# Side-chain swaps in a minibinder against a Cytophagales redoxin

A tryptophan, sitting just ahead of a pair of closely spaced cysteines, is the landmark of this site. The target is a redoxin from Cytophagales, possibly one domain of the full protein, and the binder is a helical miniprotein of 65 residues.

Target sequence: MRNIYILIFMVSFGFIAKSQSVEKITIDELENLMDQESNKVLIFNFWATWCKPCIKEIPAFEELNEDGMVSVHLVSIDFKNQFEKRVVPFVEDRNLNSRVFFLAEENPNNWMPRISNEWSGAIPATLFIYKEKKYFEEKEFTLDELNEYINKIRN

Starting binder: ETYEEAKEELLELMEEESPEARELAEEFLDKYPDKVDKGMVRAMISGAKDGGQDELLEVIKDMLQ

Predicted complex (target, then binder):
């Protein structure tokens, strides 16, 4: 009986340590994150489960996020009917260190300009914010390109 | 042809896995700019470009449902 209690206790700690969730957010909530005061470079990367170049660059953003001068937010723009069948399983299959969001909004013509008026809609796309200045790119990044871009922004 | 009639025809071609479905899907995205968000069209086309045509069709099918 004493060994059964130890096993149950060990399983309980395991569940706590493995939690990774996708945060559903609105465009208003995302704008609040964009407007937060920070000495870090704030990064908002827009991706979808069906976007292979988006997925290919995620490891570079994850490595960049280990830098204490950067805060990475991975924002899925998948359709609402893809959240349960695509986004949740995608995130559960990975051990991501960045915060992962699902943008629970309809009508991209209404919310995409609020991210950047330069955004054509193309993904992958990344918004960088440093000391209230915004920089927007519609490209797939390598880690070297990200490091170079961040160094330019910090100047 | 109305948007709803075109949408139902496209969905039927996709269900049948017709080889014509891809080209019709791409034309459909351009035909109804008041019904299909242009920002989302650009996201789908740009994001699926390396995934092949099957991925784009699945995304369009999900958009229409």
């Amino acid at each position: 009986m004493r060994n059964i209690y130890i096993l149950i206790f060990m399983v309980s700690f395991g569940f706590i340590a493995k939690s990774q969730s996708v945060e559903k957010i609105t465009i208003d909530e995302l704008e609040n994150l964009m407007d937060q005061e920070s000495n870090k470079v704030l990064i908002f990367n827009f991706w979808a489960t069906w976007c292979k170049p988006c997925i290919k660059e995620i490891p570079a953003f994850e490595e960049l996020n280990e830098d204490g001068m950067v805060s990475v937010h991975l924002v899925s723009i998948d359709f609402k009917n893809q959240f349960e069948k695509r986004v949740v399983p995608f995130v559960e299959d990975r051990n991501l260190n960045s915060r992962v969001f699902f943008l629970a909004e309809e009508n991209p013509n209404n919310w995409m300009p609020r991210i950047s008026n330069e955004w054509s809609g193309a993904i992958p796309a990344t918004l960088f914010i440093y000391k209230e200045k915004k920089y927007f790119e519609e490209k797939e990044f390598t880690l070297d390109e990200l490091n170079e871009y961040i160094n330019k922004i910090r100047n | 042809e109305t948007y709803e009639e075109a949408k139902e025809e496209l969905l039927e071609l996709m269900e049948e896995e017709s080889p014509e479905a891809r080209e019709l899907a791409e034309e459909f995205l351009d035909k109804y700019p008041d019904k299909v968000d242009k920002g989302m069209v650009r996201a789908m086309i740009s994001g699926a470009k390396d995934g092949g045509q099957d991925e784009l069709l699945e995304v369009i099918k999900d958009m229409l449902q």

All structures here are computed, and each effect on binding is a prediction drawn from a model's rating of the interface, with nothing measured.

At the start, binder helix 3 runs along the target loop from S120 to I123. Helix 4 lies over the tryptophan, W50, and nearby F79, and reaches target Q82, K85 and R86. Each trial is made on the best design so far, the template, and is ranked against it.

## Trial 1: A48P

A48P ranks far worse. Binder A48 only grazes target W50, yet with proline there the complex cannot be modelled reliably. Proline lacks the amide hydrogen a helix relies on, so the damage probably comes from distorting helix 3.

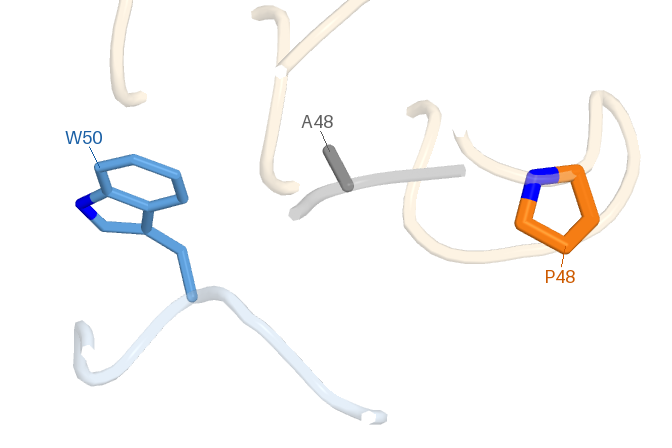
A48P laid onto the template's pose near target W50, with the old side chain gray, the new one orange and the target's residues blue. These views use one predicted model apiece and draw its polar contacts as dashes; a bond that most other predictions lack is treated as absent in the text.

## Trial 2: D37N and M44L

Together, D37N and M44L rank worse. In the binder loop before helix 3, D37 rests on target P108 and N109 and hydrogen-bonds to both the side chain and backbone of N109. Asparagine keeps P108 and the side-chain bond but loses the backbone bond. In helix 3, residue 44 moves from target F79 to W50. Either change could be responsible.

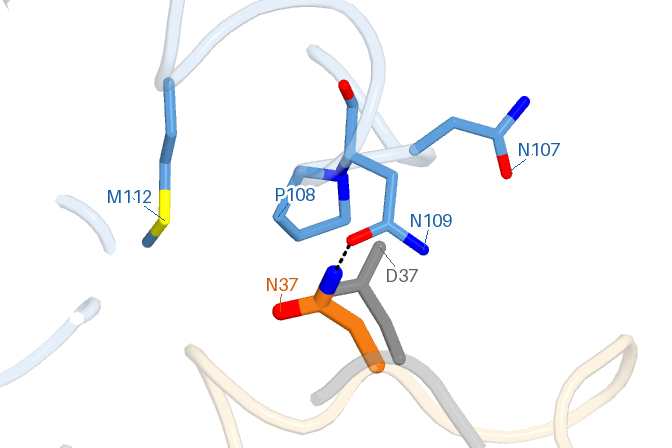
D37N beside target N107, P108, N109 and M112.

## Trial 3: D62Y

With D62Y the design ranks far worse. Binder D62, near the end of helix 4, hydrogen-bonds to target Q82, forms a salt bridge with K85 and bonds to N81 through its backbone. The tyrosine variant has no dependable placement, perhaps because a rigid ring disrupts this polar network without fitting in its place.

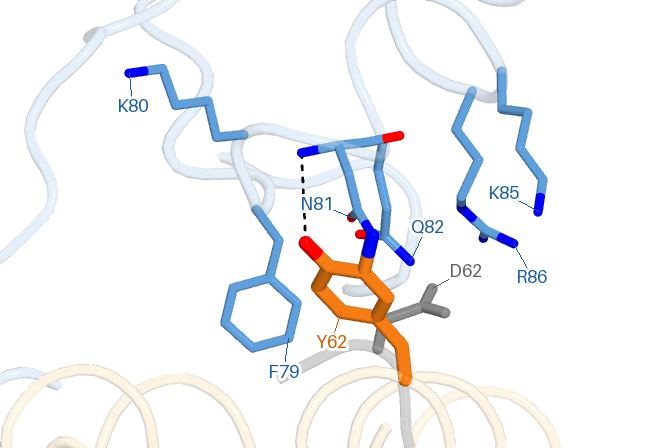
D62Y among target F79, N81, Q82, K85 and R86.

## Trial 4: D62H

D62H also ranks far worse. Histidine is smaller than tyrosine and can hydrogen-bond, but it cannot form aspartate's salt bridge with target K85. The binder's position is again uncertain, so there is no sign of a compensating contact.

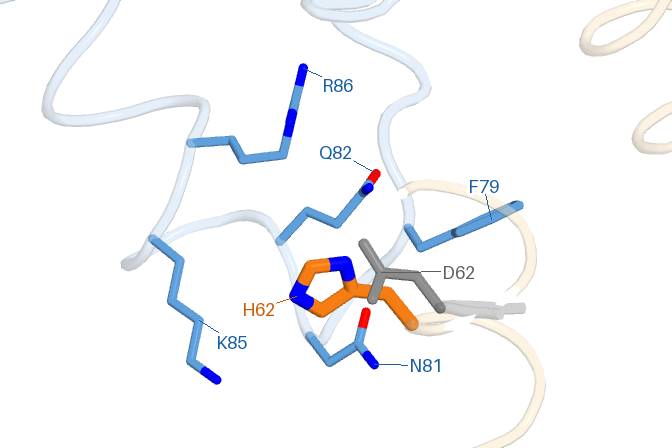
D62H with target F79, N81, Q82, K85 and R86.

## Trial 5: A43S and D50F

The pair A43S and D50F ranks far worse. Binder A43 sits against target I123, and its backbone bonds to that of G121, bringing helix 3 very close to the target. Binder D50, in a loop, just brushes target K52 and P53. A hydroxyl in a snug nonpolar spot could be costly, as could an exposed phenyl ring, but the modelled complex is too uncertain to say which.

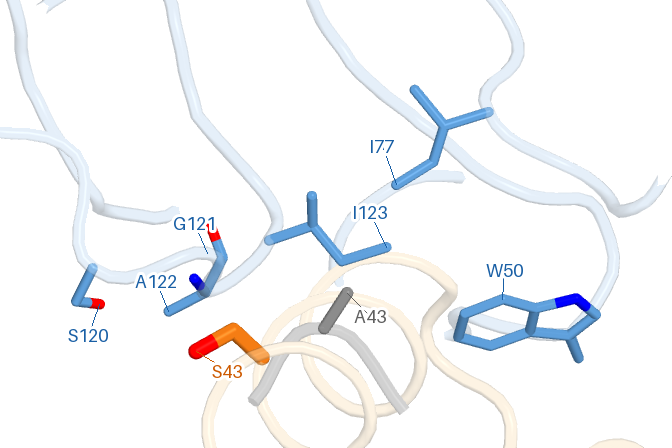
A43S laid onto the template's pose, near target W50, I77, G121 and I123.

## Trial 6: D62N

D62N ranks far worse too. Asparagine nearly matches aspartate in shape but has no charge, and the binder no longer settles convincingly on the target. This suggests that a short polar side chain here depends on the salt bridge to target K85. The starting design is still the template.

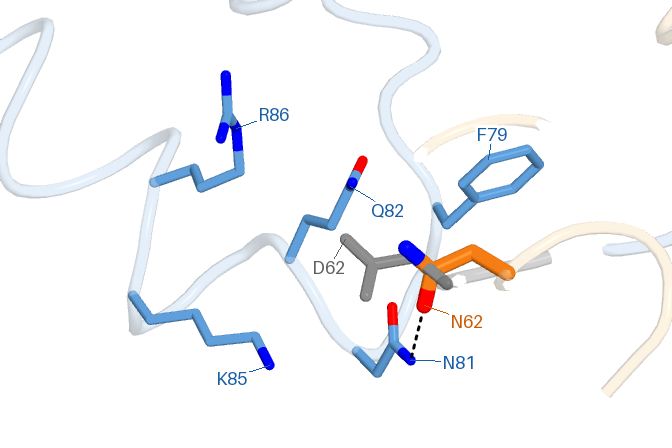
D62N facing target N81, Q82, K85 and R86.

## Trial 7: G39F

G39F ranks better and becomes the template. Glycine at this position of helix 3 hardly reaches target N109, M112, S120 and G121, whereas phenylalanine lies against all of them and P108 as well. The ring seems to fill a vacant hollow between two stretches of the target, and that apparently outweighs the loss of binder D37's hydrogen bond to the N109 side chain.

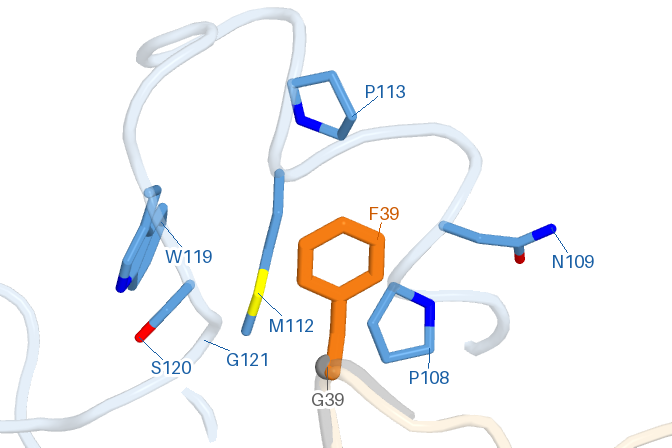
G39F amid target P108, N109, M112, S120 and G121.

## Trial 8: D62N and M63N

Combining D62N with M63N ranks far worse. The swaps remove both the charge that pairs with target K85 and the methionine that leans on F79, and no trustworthy complex emerges. Since D62N alone does similar harm in the starting design, this says little about M63N.

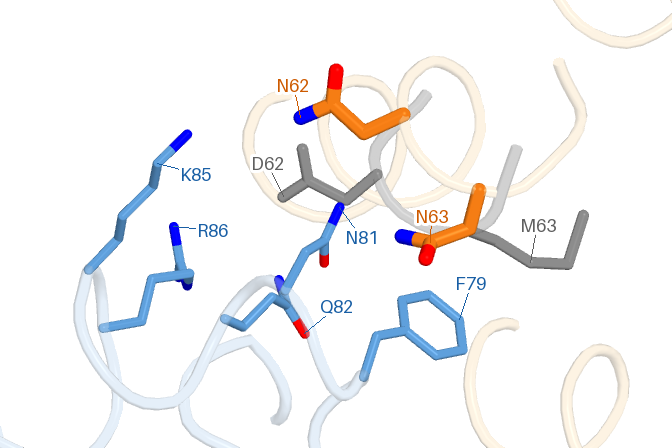
D62N and M63N near target F79, N81, Q82 and K85.

## Trial 9: A43H

The A43H variant ranks far worse. Binder A43 lies close enough to target G121 for a backbone-to-backbone hydrogen bond, which probably leaves no room for an imidazole ring. Crowding is an inference, as the variant cannot be placed with any assurance.

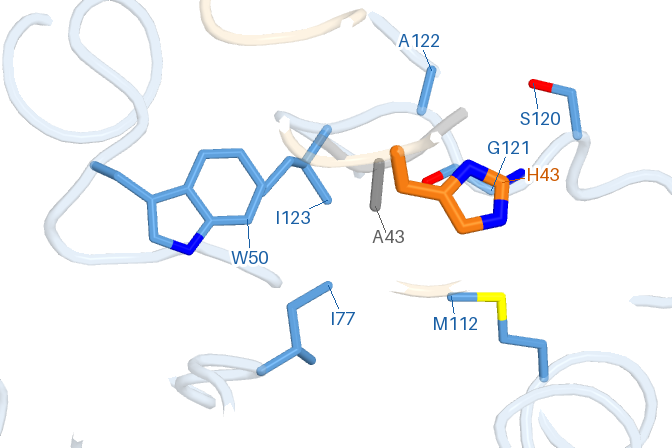
A43H surrounded by target W50, I77, M112, G121 and I123.

## Trial 10: M40L

M40L ranks far worse. From helix 3, binder M40 spans target F79 and P108, and with leucine the docking becomes unreliable. Both residues are hydrophobic, so shape is the likely issue: a slim, flexible methionine may reach where a shorter, forked side chain cannot.

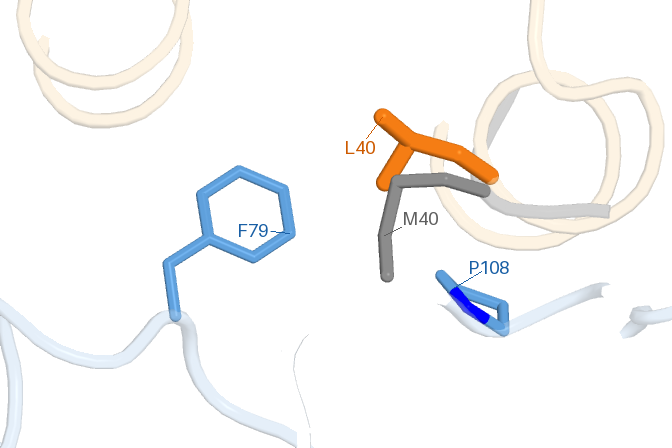
M40L next to target F79 and P108.

## Trial 11: V59I

With V59I the design ranks worse. Valine and isoleucine both contact target W50 and F79 from helix 4, and binder D62 even gains a contact with F79. The contacts do not explain the drop.

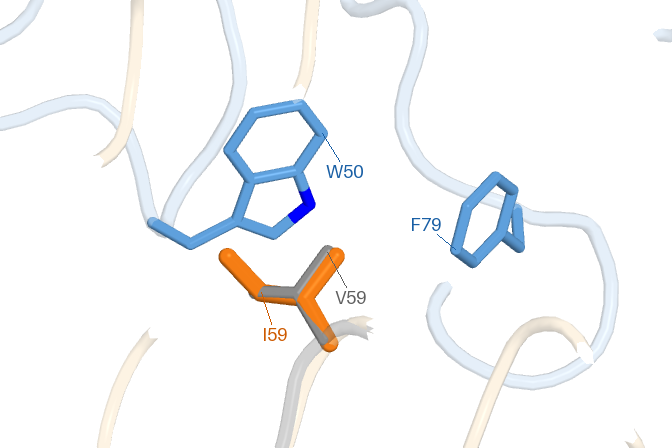
V59I against target W50 and F79.

## Trial 12: D62M and M63Y

The combination of D62M and M63Y ranks better, and both swaps enter the template. Binder residue 62 gives up its polar links to target N81, Q82 and K85 and lies against W50, F79 and R86. Tyrosine at 63 keeps the contact with F79. Elsewhere, binder E55 loses its salt bridge to R86, and binder D50 meets target P53 while nearing the like charge of E140.

So the charge at 62 is dispensable in this setting. Methionine may repay its loss with nonpolar contact in a way that tyrosine, histidine and asparagine do not, though the trial cannot divide the credit between the two swaps.

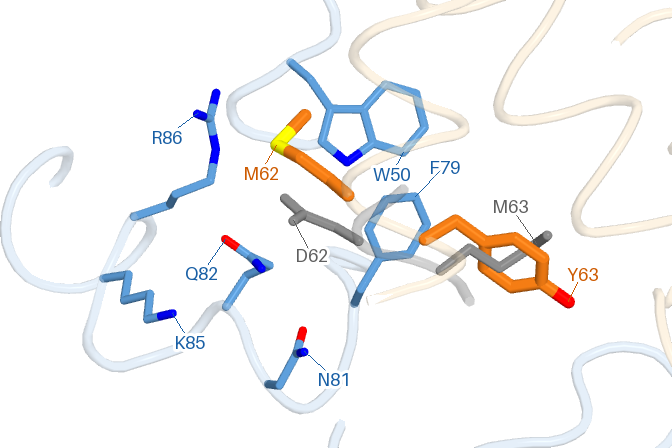
D62M and M63Y with target W50, F79, Q82, K85 and R86.

## Trial 13: A43W and G47F

A43W with G47F ranks far worse. Both positions lie on the side of helix 3 that faces the target, A43 bonded to G121 and G47 skimming I123 and the stretch from W50 to P53. Two large rings probably hold the helix away from this surface, and the prediction finds no firm arrangement for the complex.

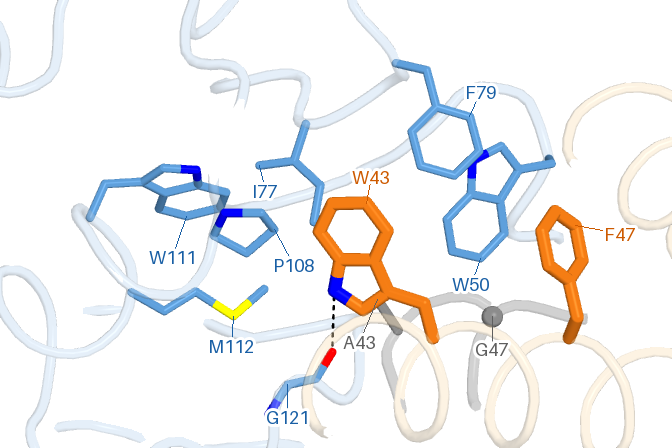
A43W and G47F near target W50, I77, F79, M112 and G121.

## Trial 14: F39K

F39K ranks far worse. Where the binder's phenylalanine covers target P108, N109, M112, S120 and G121, lysine makes only glancing contact with S120. A charged tip is costly to bury, which may be why lysine, although long, leaves this hollow unfilled.

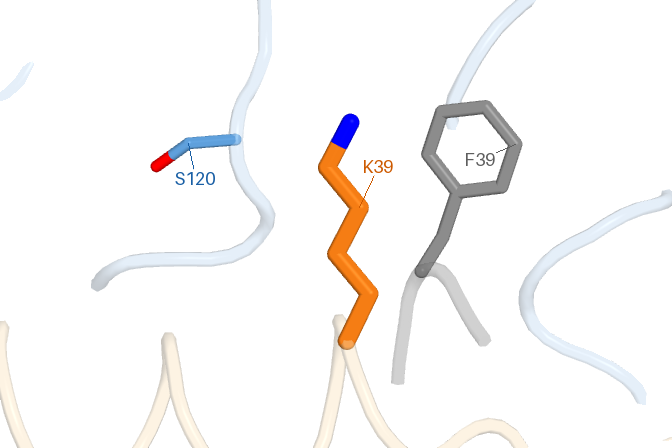
F39K beside target S120, with the template binder laid onto the new pose.

## Trial 15: D50S

D50S ranks about the same, so the template keeps aspartate. Binder D50 contacts target P53 but sits near the negative charge of E140. Serine removes that repulsion while retaining only a faint touch on K52 and P53, and the two effects may cancel.

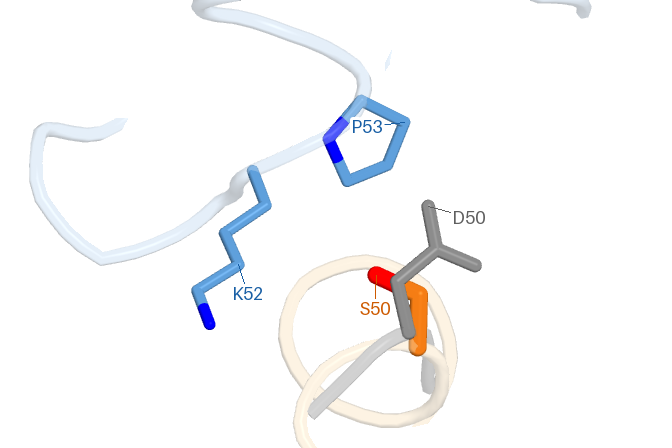
D50S alongside target K52 and P53.

## Trial 16: E55I

E55I ranks better and is carried forward. Binder E55, in helix 4, has already lost its salt bridge and only skirts target W50 and K52. Isoleucine sits firmly against both, plausibly a better match for the indole ring and the lysine's hydrocarbon stem.

The interface also shifts more widely. Binder F28, F39 and R42 gain contacts with target F79, P113 and A122 respectively, while binder M62 leaves W50 and F79 and binder D50 leaves P53. The benefit may therefore not be purely local.

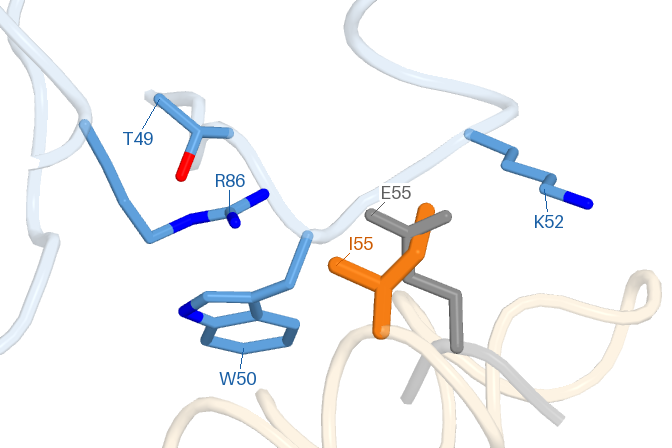
E55I near target T49, W50, K52 and R86, with the template binder laid onto the new pose.

## Trial 17: V59L and Y63M

With V59L and Y63M the design ranks better, and the template takes both. Leucine meets the same target residues as valine: W50, F79, Q82 and R86. Binder residue 63, now back to its original methionine, stays on F79 and exchanges N81 for Q82. Binder M40 gains W50, and binder D50 gains a backbone hydrogen bond to target K52 and a salt bridge with K56. In return, binder G51 loses its bond to K52 and F39 loses P113.

Unlike valine and isoleucine, leucine does not branch next to the backbone, so it may suit this helix better. That would agree with V59I, but neither swap is tested alone here.

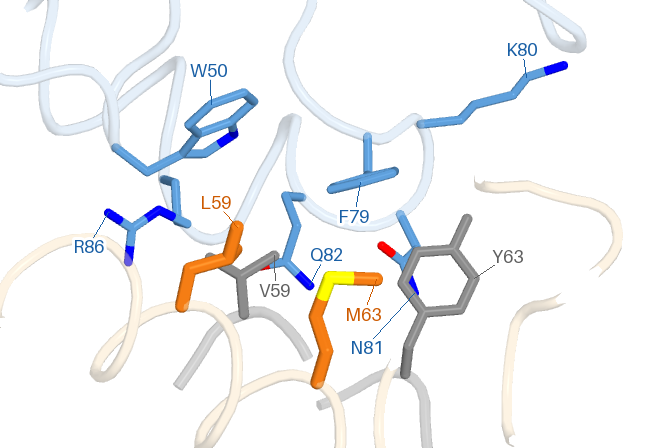
V59L and Y63M among target W50, F79, N81, Q82 and R86.

## Trial 18: A43E and E58D

A43E paired with E58D ranks far worse, and the template stands. Binder E58, in helix 4, has only marginal contact with target R86, while A43 is held against G121 and I123. A carboxylate in that tight space is the likelier cause, but the variant has no reliable placement, and aspartate could also weaken helix 4.

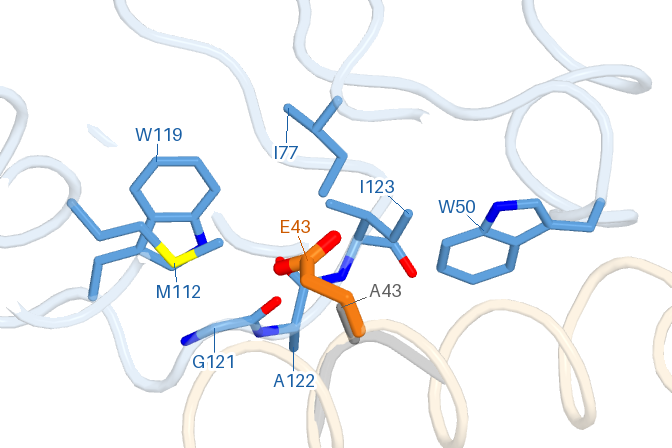
A43E laid onto the template's pose, near target W50, I77, M112, G121 and I123.

## The final design

The best design comes from trial 17 and ranks far better than the start, with a confidently predicted interface. It carries G39F, E55I, V59L and D62M, with position 63 returned to methionine.

Final binder: ETYEEAKEELLELMEEESPEARELAEEFLDKYPDKVDKFMVRAMISGAKDGGQDILLELIKMMLQ

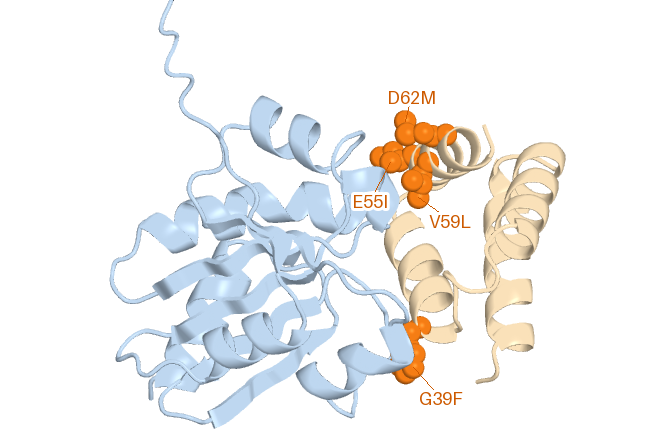
The whole final complex, with the target pale blue, the binder pale orange and the side chains that differ from the start as orange spheres.

## What this target wants from a binder

The predictions favor nonpolar cover over target W50 and F79, supplied mainly by binder M40, M44, I55, L59 and M63. Shape matters within that patch: methionine is preferred to leucine at 40, and the best design has leucine at 59, where isoleucine ranks below valine. At binder 39 they favor phenylalanine over glycine or lysine, for the hollow lined by target N109, M112, S120 and G121.

Polar contacts line the rest of the modelled interface. Binder D37, A43, S46 and G47 hydrogen-bond to the target backbone at N109, G121, I123 and K52 respectively. Binder 62 does well either as an aspartate paired with target K85 or as a flexible methionine, which ends up lying along K85 and R86.

The predictions argue against tyrosine, histidine or asparagine at 62, and against proline at 48 in helix 3. They also favor keeping alanine at 43, since every variant with anything larger there, alone or with a second swap, ranks far worse.